# Minibinder variants against a bacterial DUF6883 protein

The target was a bacterial DUF6883 domain-containing protein, possibly a single domain of it.

Target sequence: MKLPNYEQVIVPQKKITAYLLSLTHPDGKSKAKFFLKFGFTVDNWKIMATAFINHAADHELAKIEPSPFGTRYVIEGELITPDGRNPAVRSVWFIATGDDTPRLVSAYPLE

Starting minibinder, 79 residues: MREEDKERLRRIIRRLRSMDDRDARAVANLVTAFLKALAAGDPSVDFGLPINFLAYVDVPNPEVARLADEAVETMRRLV

The target's site included a helical patch (Q13, K14, K15, A18, Y19), strand residues (S67, R72, F94, A96, R103, V105) and loop residues (P12, H25, P68, F69, T97 to T101). The binder faced it with helix 2, helix 3 and adjoining loops.

All structures and binding outcomes here were computed, and none was measured. Each candidate was built on the baseline, the best design so far, and compared with it. Replacements always refer to the binder and were carried forward only where stated.

## 1. L30F

In binder helix 2, L30 rested against target F69. Phenylalanine here was predicted to weaken binding. The ring reached target F94 and A96 as well, but binder A33 lost F69, suggesting that the extra bulk disturbed nearby packing.

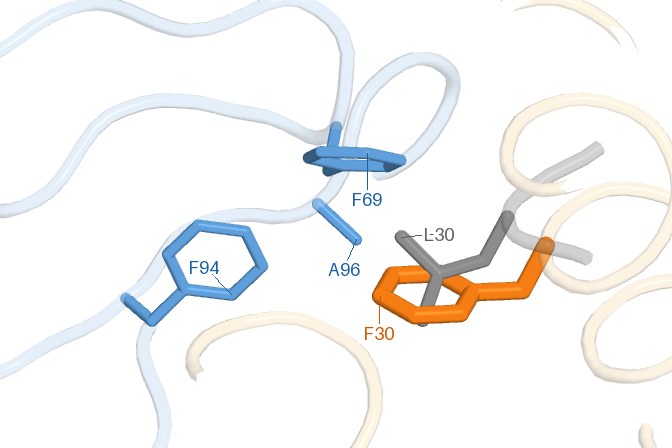
L30F beside target F69, F94 and A96, with the old side chain gray, the new one orange and target residues blue. Each close-up shows one of several predicted models, with close polar atoms joined by dashes; the text counts only contacts that most of the models share.

## 2. L30Y and Y56H

This candidate changed both L30, next to target F69, and helix 3 residue Y56, which lay against target K14, K15 and Y19 and hydrogen-bonded to H25. Predicted affinity fell sharply. No reliable pose emerged, and neither replacement could be blamed individually.

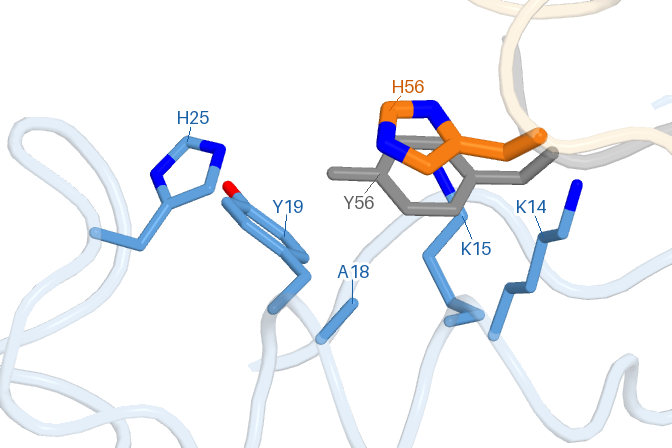
Y56H with target K14, K15, A18, Y19 and H25.

## 3. L49E

L49, in binder helix 3, touched target R72 and F94. With glutamate, predicted affinity rose, and L49E entered the baseline. E49 kept the F94 contact while adding a salt bridge to R72 and a hydrogen bond to target S67. Its carboxylate probably satisfied polar partners that leucine could not.

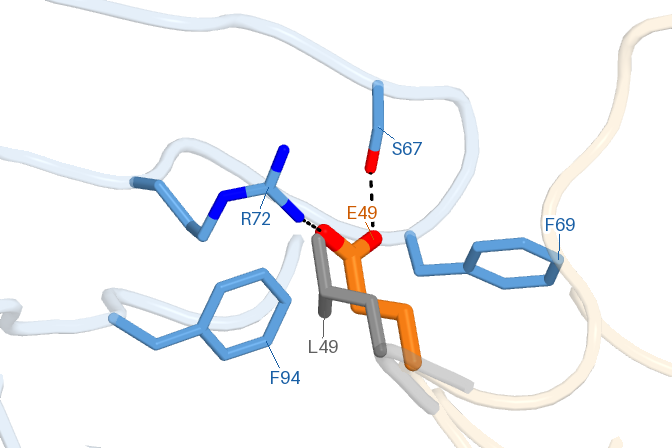
L49E among target S67, F69, R72 and F94.

## 4. Y56R

Arginine replaced the binder tyrosine that contacted target K14, K15, Y19 and H25. The change was predicted to weaken binding greatly, and the binder could not be placed with confidence. Losing the ring and putting a positive charge beside lysines were both plausible causes.

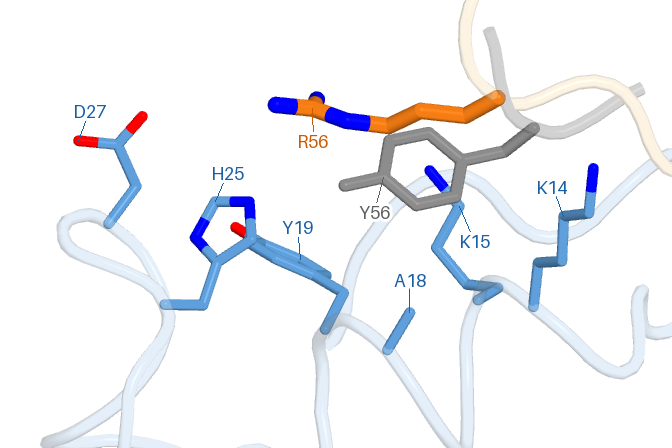
Y56R with target K14, K15, A18, Y19, H25 and D27.

## 5. F53L

Binder F53 extended from helix 3 across target F94, A96 and R103. Leucine lowered predicted affinity. It reached only F94, so the smaller side chain apparently covered too little of the strand surface.

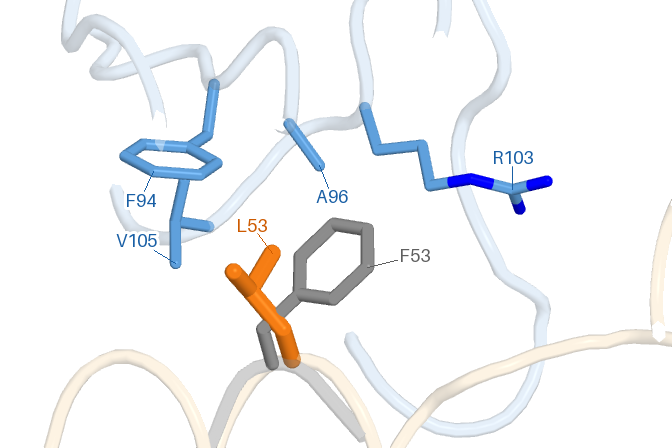
F53L facing target F94, A96, R103 and V105.

## 6. A26I

A26, in binder helix 2, sat against target D99. Isoleucine was predicted to strengthen binding and was carried forward. Its partner remained D99, and binder F47 lost contact with target F69. The larger side chain may have filled the space beside D99 more snugly.

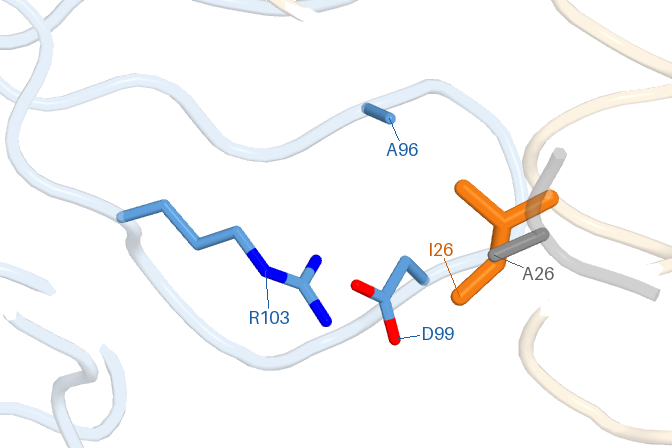
A26I near target A96, D99 and R103.

## 7. R25H and Y56Q

Binder R25, in helix 2, had no consistent partner at this stage, whereas Y56 spanned the target's helical patch. Together the replacements caused a large fall in predicted affinity. The new histidine found no steady contact, and Q56 touched and hydrogen-bonded to target K15 alone. Lost aromatic packing was a likely contributor, though neither change was tested separately.

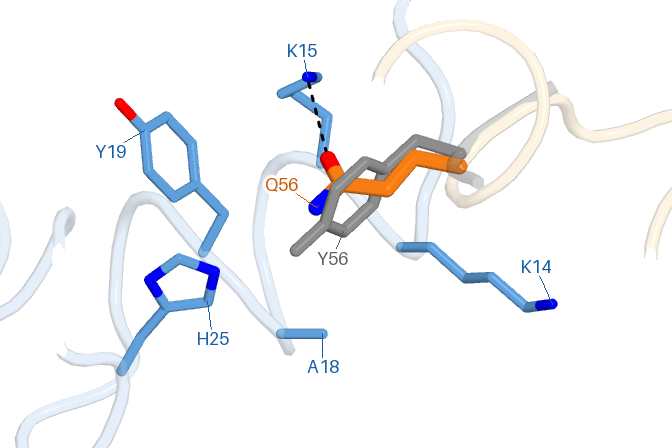
Y56Q with target K14, K15, A18, Y19 and H25.

## 8. P50I

P50, in binder helix 3, leaned on target F69. Predicted affinity dropped steeply with isoleucine. I50 still met F69, but neighboring E49 lost target S67 and F94. Proline may have set a local shape that positioned the glutamate.

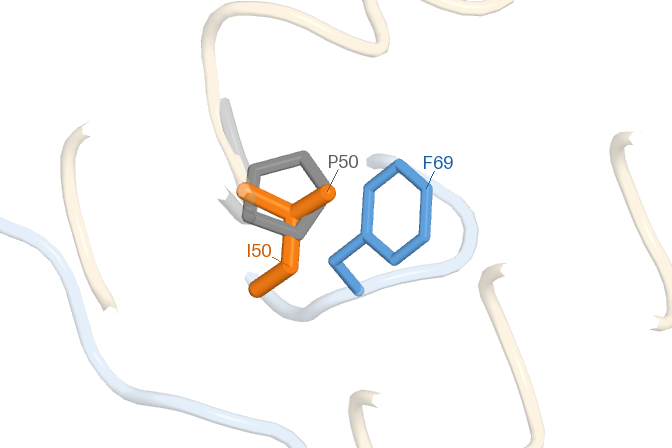
P50I against target F69.

## 9. I26D

Aspartate replaced the binder isoleucine resting on target D99. This was predicted to weaken binding substantially. The new carboxylate lay close to that of D99, and repulsion probably outweighed the contacts gained elsewhere with target P68 and F69.

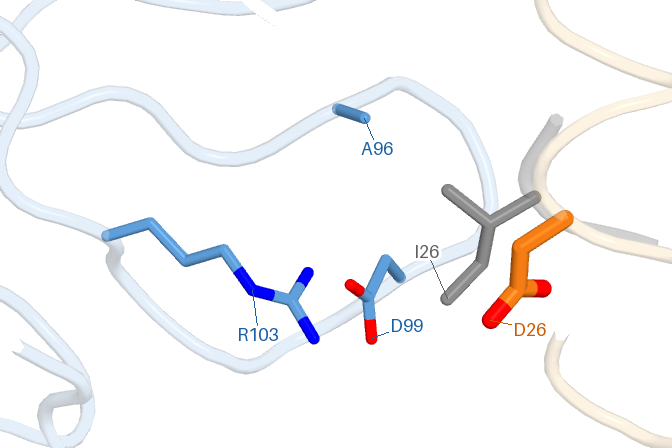
I26D near target A96, D99 and R103.

## 10. E49W and V57M

Binder E49 engaged target S67, R72 and F94, while loop residue V57 grazed target R103. Predicted affinity fell for the pair. W49 lay against target F69, R72 and F94 without the salt bridge or hydrogen bond, and M57 only brushed R103. The missing polar interactions were the likelier cause.

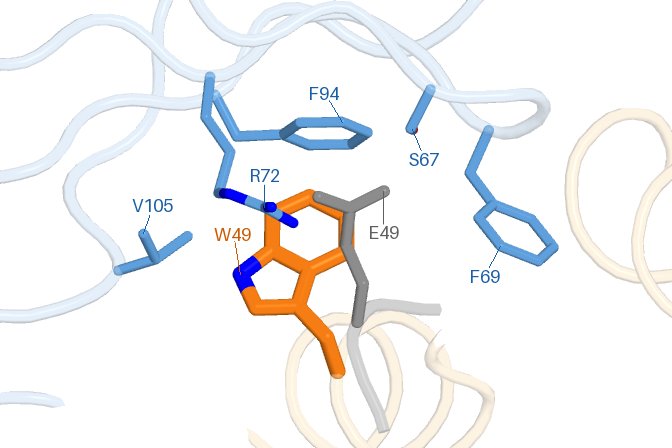
E49W among target S67, F69, R72, F94 and V105.

## 11. M1S and V27T

Neither M1, at the binder's N terminus, nor V27, in helix 2, made lasting contact with the target. The pair was predicted to strengthen binding, and both joined the baseline. S1 and T27 had no steady partners either, so the contacts did not explain the gain.

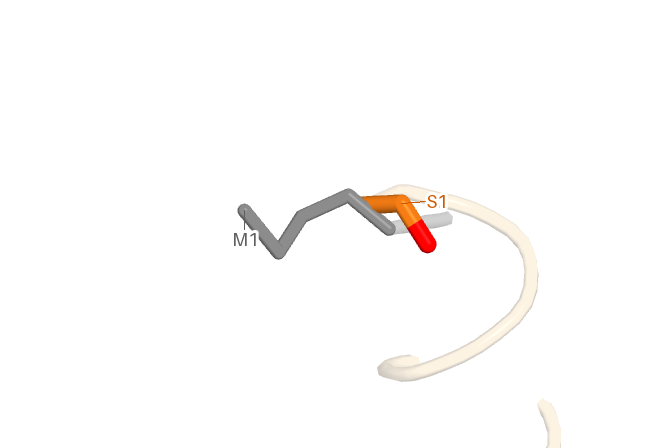
M1S, with no target residue near enough to draw.

## 12. R22M and F34W

In binder helix 2, R22 formed salt bridges with target D99 and D100 and a hydrogen bond to T101, despite lying near the positive R103. Binder F34 skimmed target F69. Predicted affinity fell markedly. M22 barely reached D99, while W34 settled against F69 and binder L30 and E49 lost contact with that ring. Lost charge pairing, crowding or both could have been responsible.

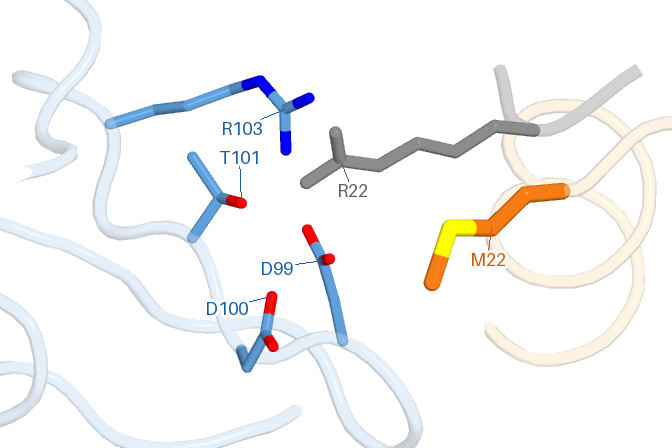
R22M beside target D99, D100, T101 and R103.

## 13. V57M

Binder V57, only lightly touching target K14 and R103, was now replaced alone. Predicted affinity rose, and M57 was kept. Its longer, flexible side chain lay against R103, and binder F53 picked up target A96, suggesting closer packing. This also pointed to E49W as the liability in candidate 10.

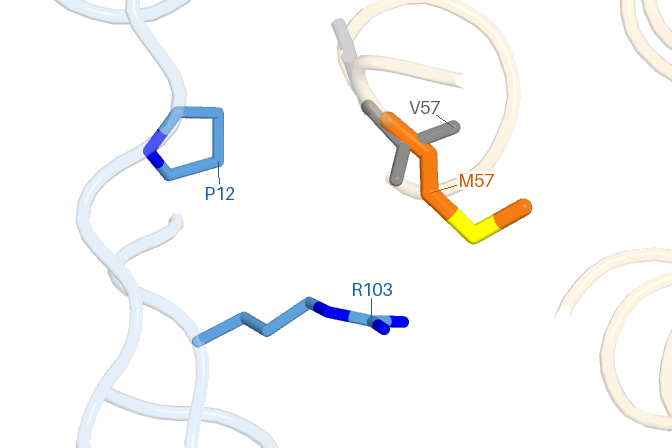
V57M with target P12 and R103.

## 14. L30V

In this baseline, binder L30 contacted target F69 and A96. Valine left predicted affinity essentially unchanged, and leucine stayed. V30 only grazed target F69, A96 and T97, but binder A37 and F47 gained contact with F69, perhaps compensating.

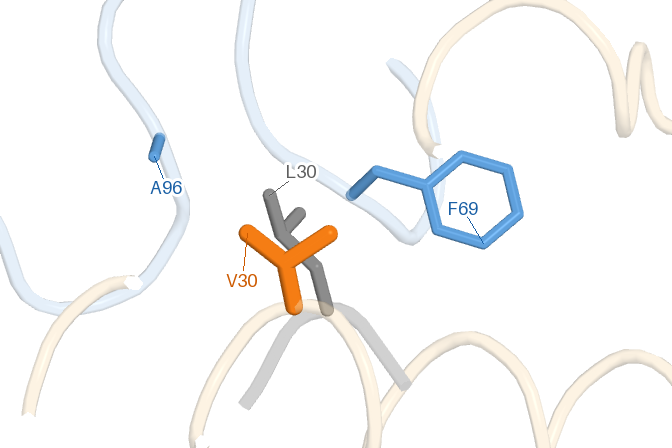
L30V beside target F69 and A96.

## 15. P50R

Arginine took the place of the binder proline lying against target F69. A large loss of predicted affinity followed. R50 had no stable partner, and helix 2 lost hydrogen bonds to target T97 and T101. As with isoleucine, removing proline seemed to disturb the interface beyond this position.

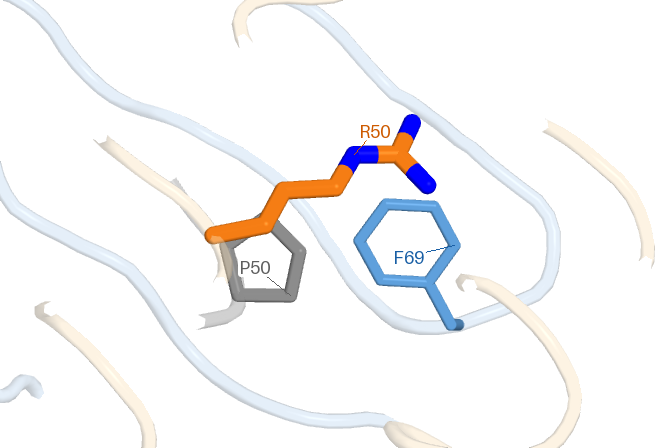
P50R near target F69, with the old binder superimposed on the new pose.

## 16. M57W

Binder M57 rested on target R103. Tryptophan was predicted to weaken binding severely. It still touched R103, but binder D23 lost its salt bridge to that arginine, binder R25 its hydrogen bond to target G98, and binder D58 its contact with target P12. The rigid indole probably fitted only at the expense of other interactions.

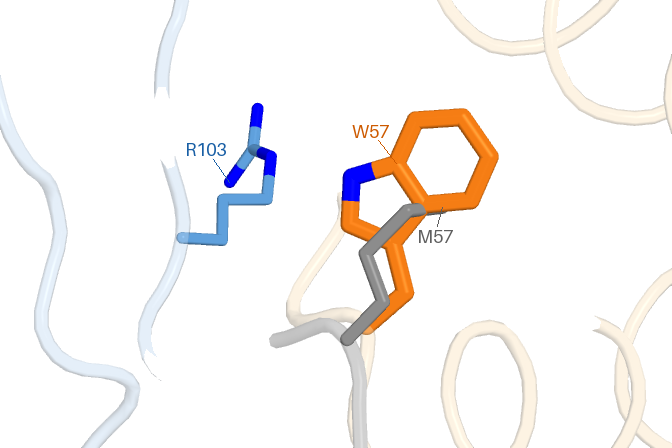
M57W against target R103.

## 17. I26A

Binder I26, against target D99, was returned to alanine. Predicted affinity declined. A26 still touched D99, but binder R25 lost target G98 and binder F53 lost target A96. Together with candidate 6, this suggested that nonpolar bulk helped here.

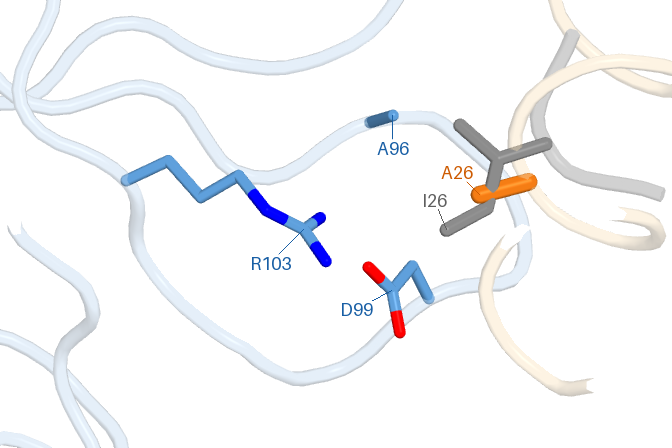
I26A near target A96, D99 and R103.

## 18. F53L

Leucine was tried again in the updated baseline, where binder F53 covered target F94, A96 and R103. It was predicted to weaken binding. L53 held F94 and R103 this time but again missed A96, consistent with a preference for the broader ring.

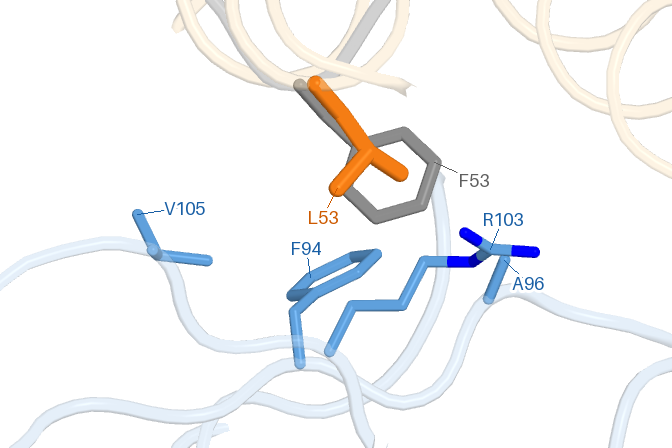
F53L facing target F94, A96, R103 and V105.

## 19. D58L

Binder loop residue D58 lay along target P12, Q13 and K14 and hydrogen-bonded to the backbone of Q13 and K14. Predicted affinity fell with leucine. L58 touched only K14, and its inability to accept those hydrogen bonds was the likely reason.

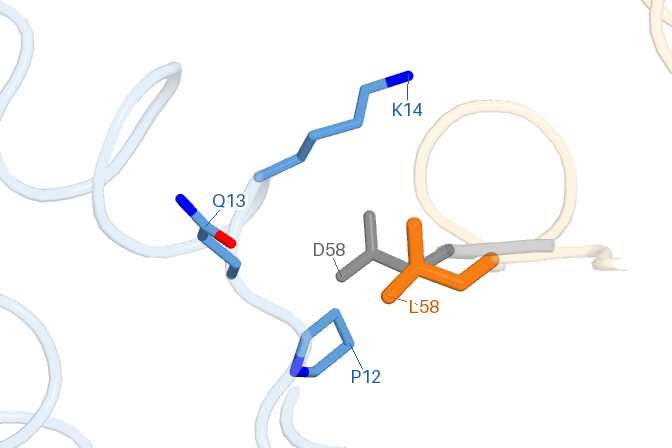
D58L alongside target P12, Q13 and K14.

## The best design and what the predictions favored

Candidate 13 was best overall, carrying M1S, A26I, V27T, L49E and V57M. Its interface was modelled with confidence, and its predicted affinity was far above that of the start.

Final sequence: SREEDKERLRRIIRRLRSMDDRDARITANLVTAFLKALAAGDPSVDFGEPINFLAYMDVPNPEVARLADEAVETMRRLV

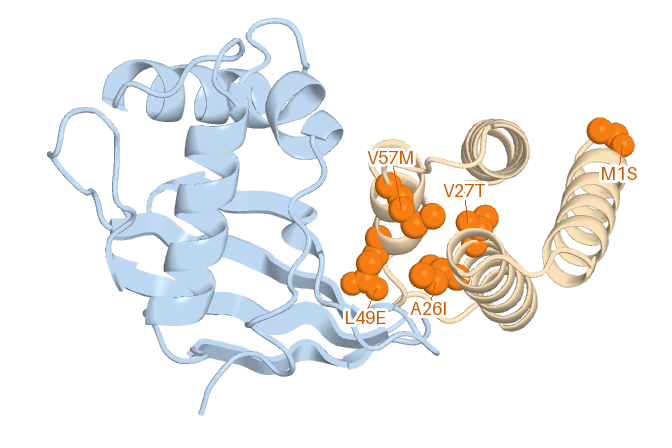
The final complex, with the target pale blue, the binder pale orange and side chains that differ from the start as orange spheres.

The predictions favored aromatic rings at binder Y56, on the target's helical patch, and F53, over target F94, A96 and R103. Around target F69, they favored binder P50 and a modest aliphatic residue, leucine or valine, at position 30. Isoleucine suited binder position 26, and flexible methionine suited 57.

The favored polar residues had matching partners: binder E49 with target R72 and S67, and binder D58 with the target backbone at Q13 and K14. Binder R22 complemented target D99 and D100, although its contribution was never isolated.

The predictions argued against an acid or alanine at binder position 26, aromatic bulk at 30, tryptophan at 57, leucine at 53 or 58, and giving up P50 or Y56.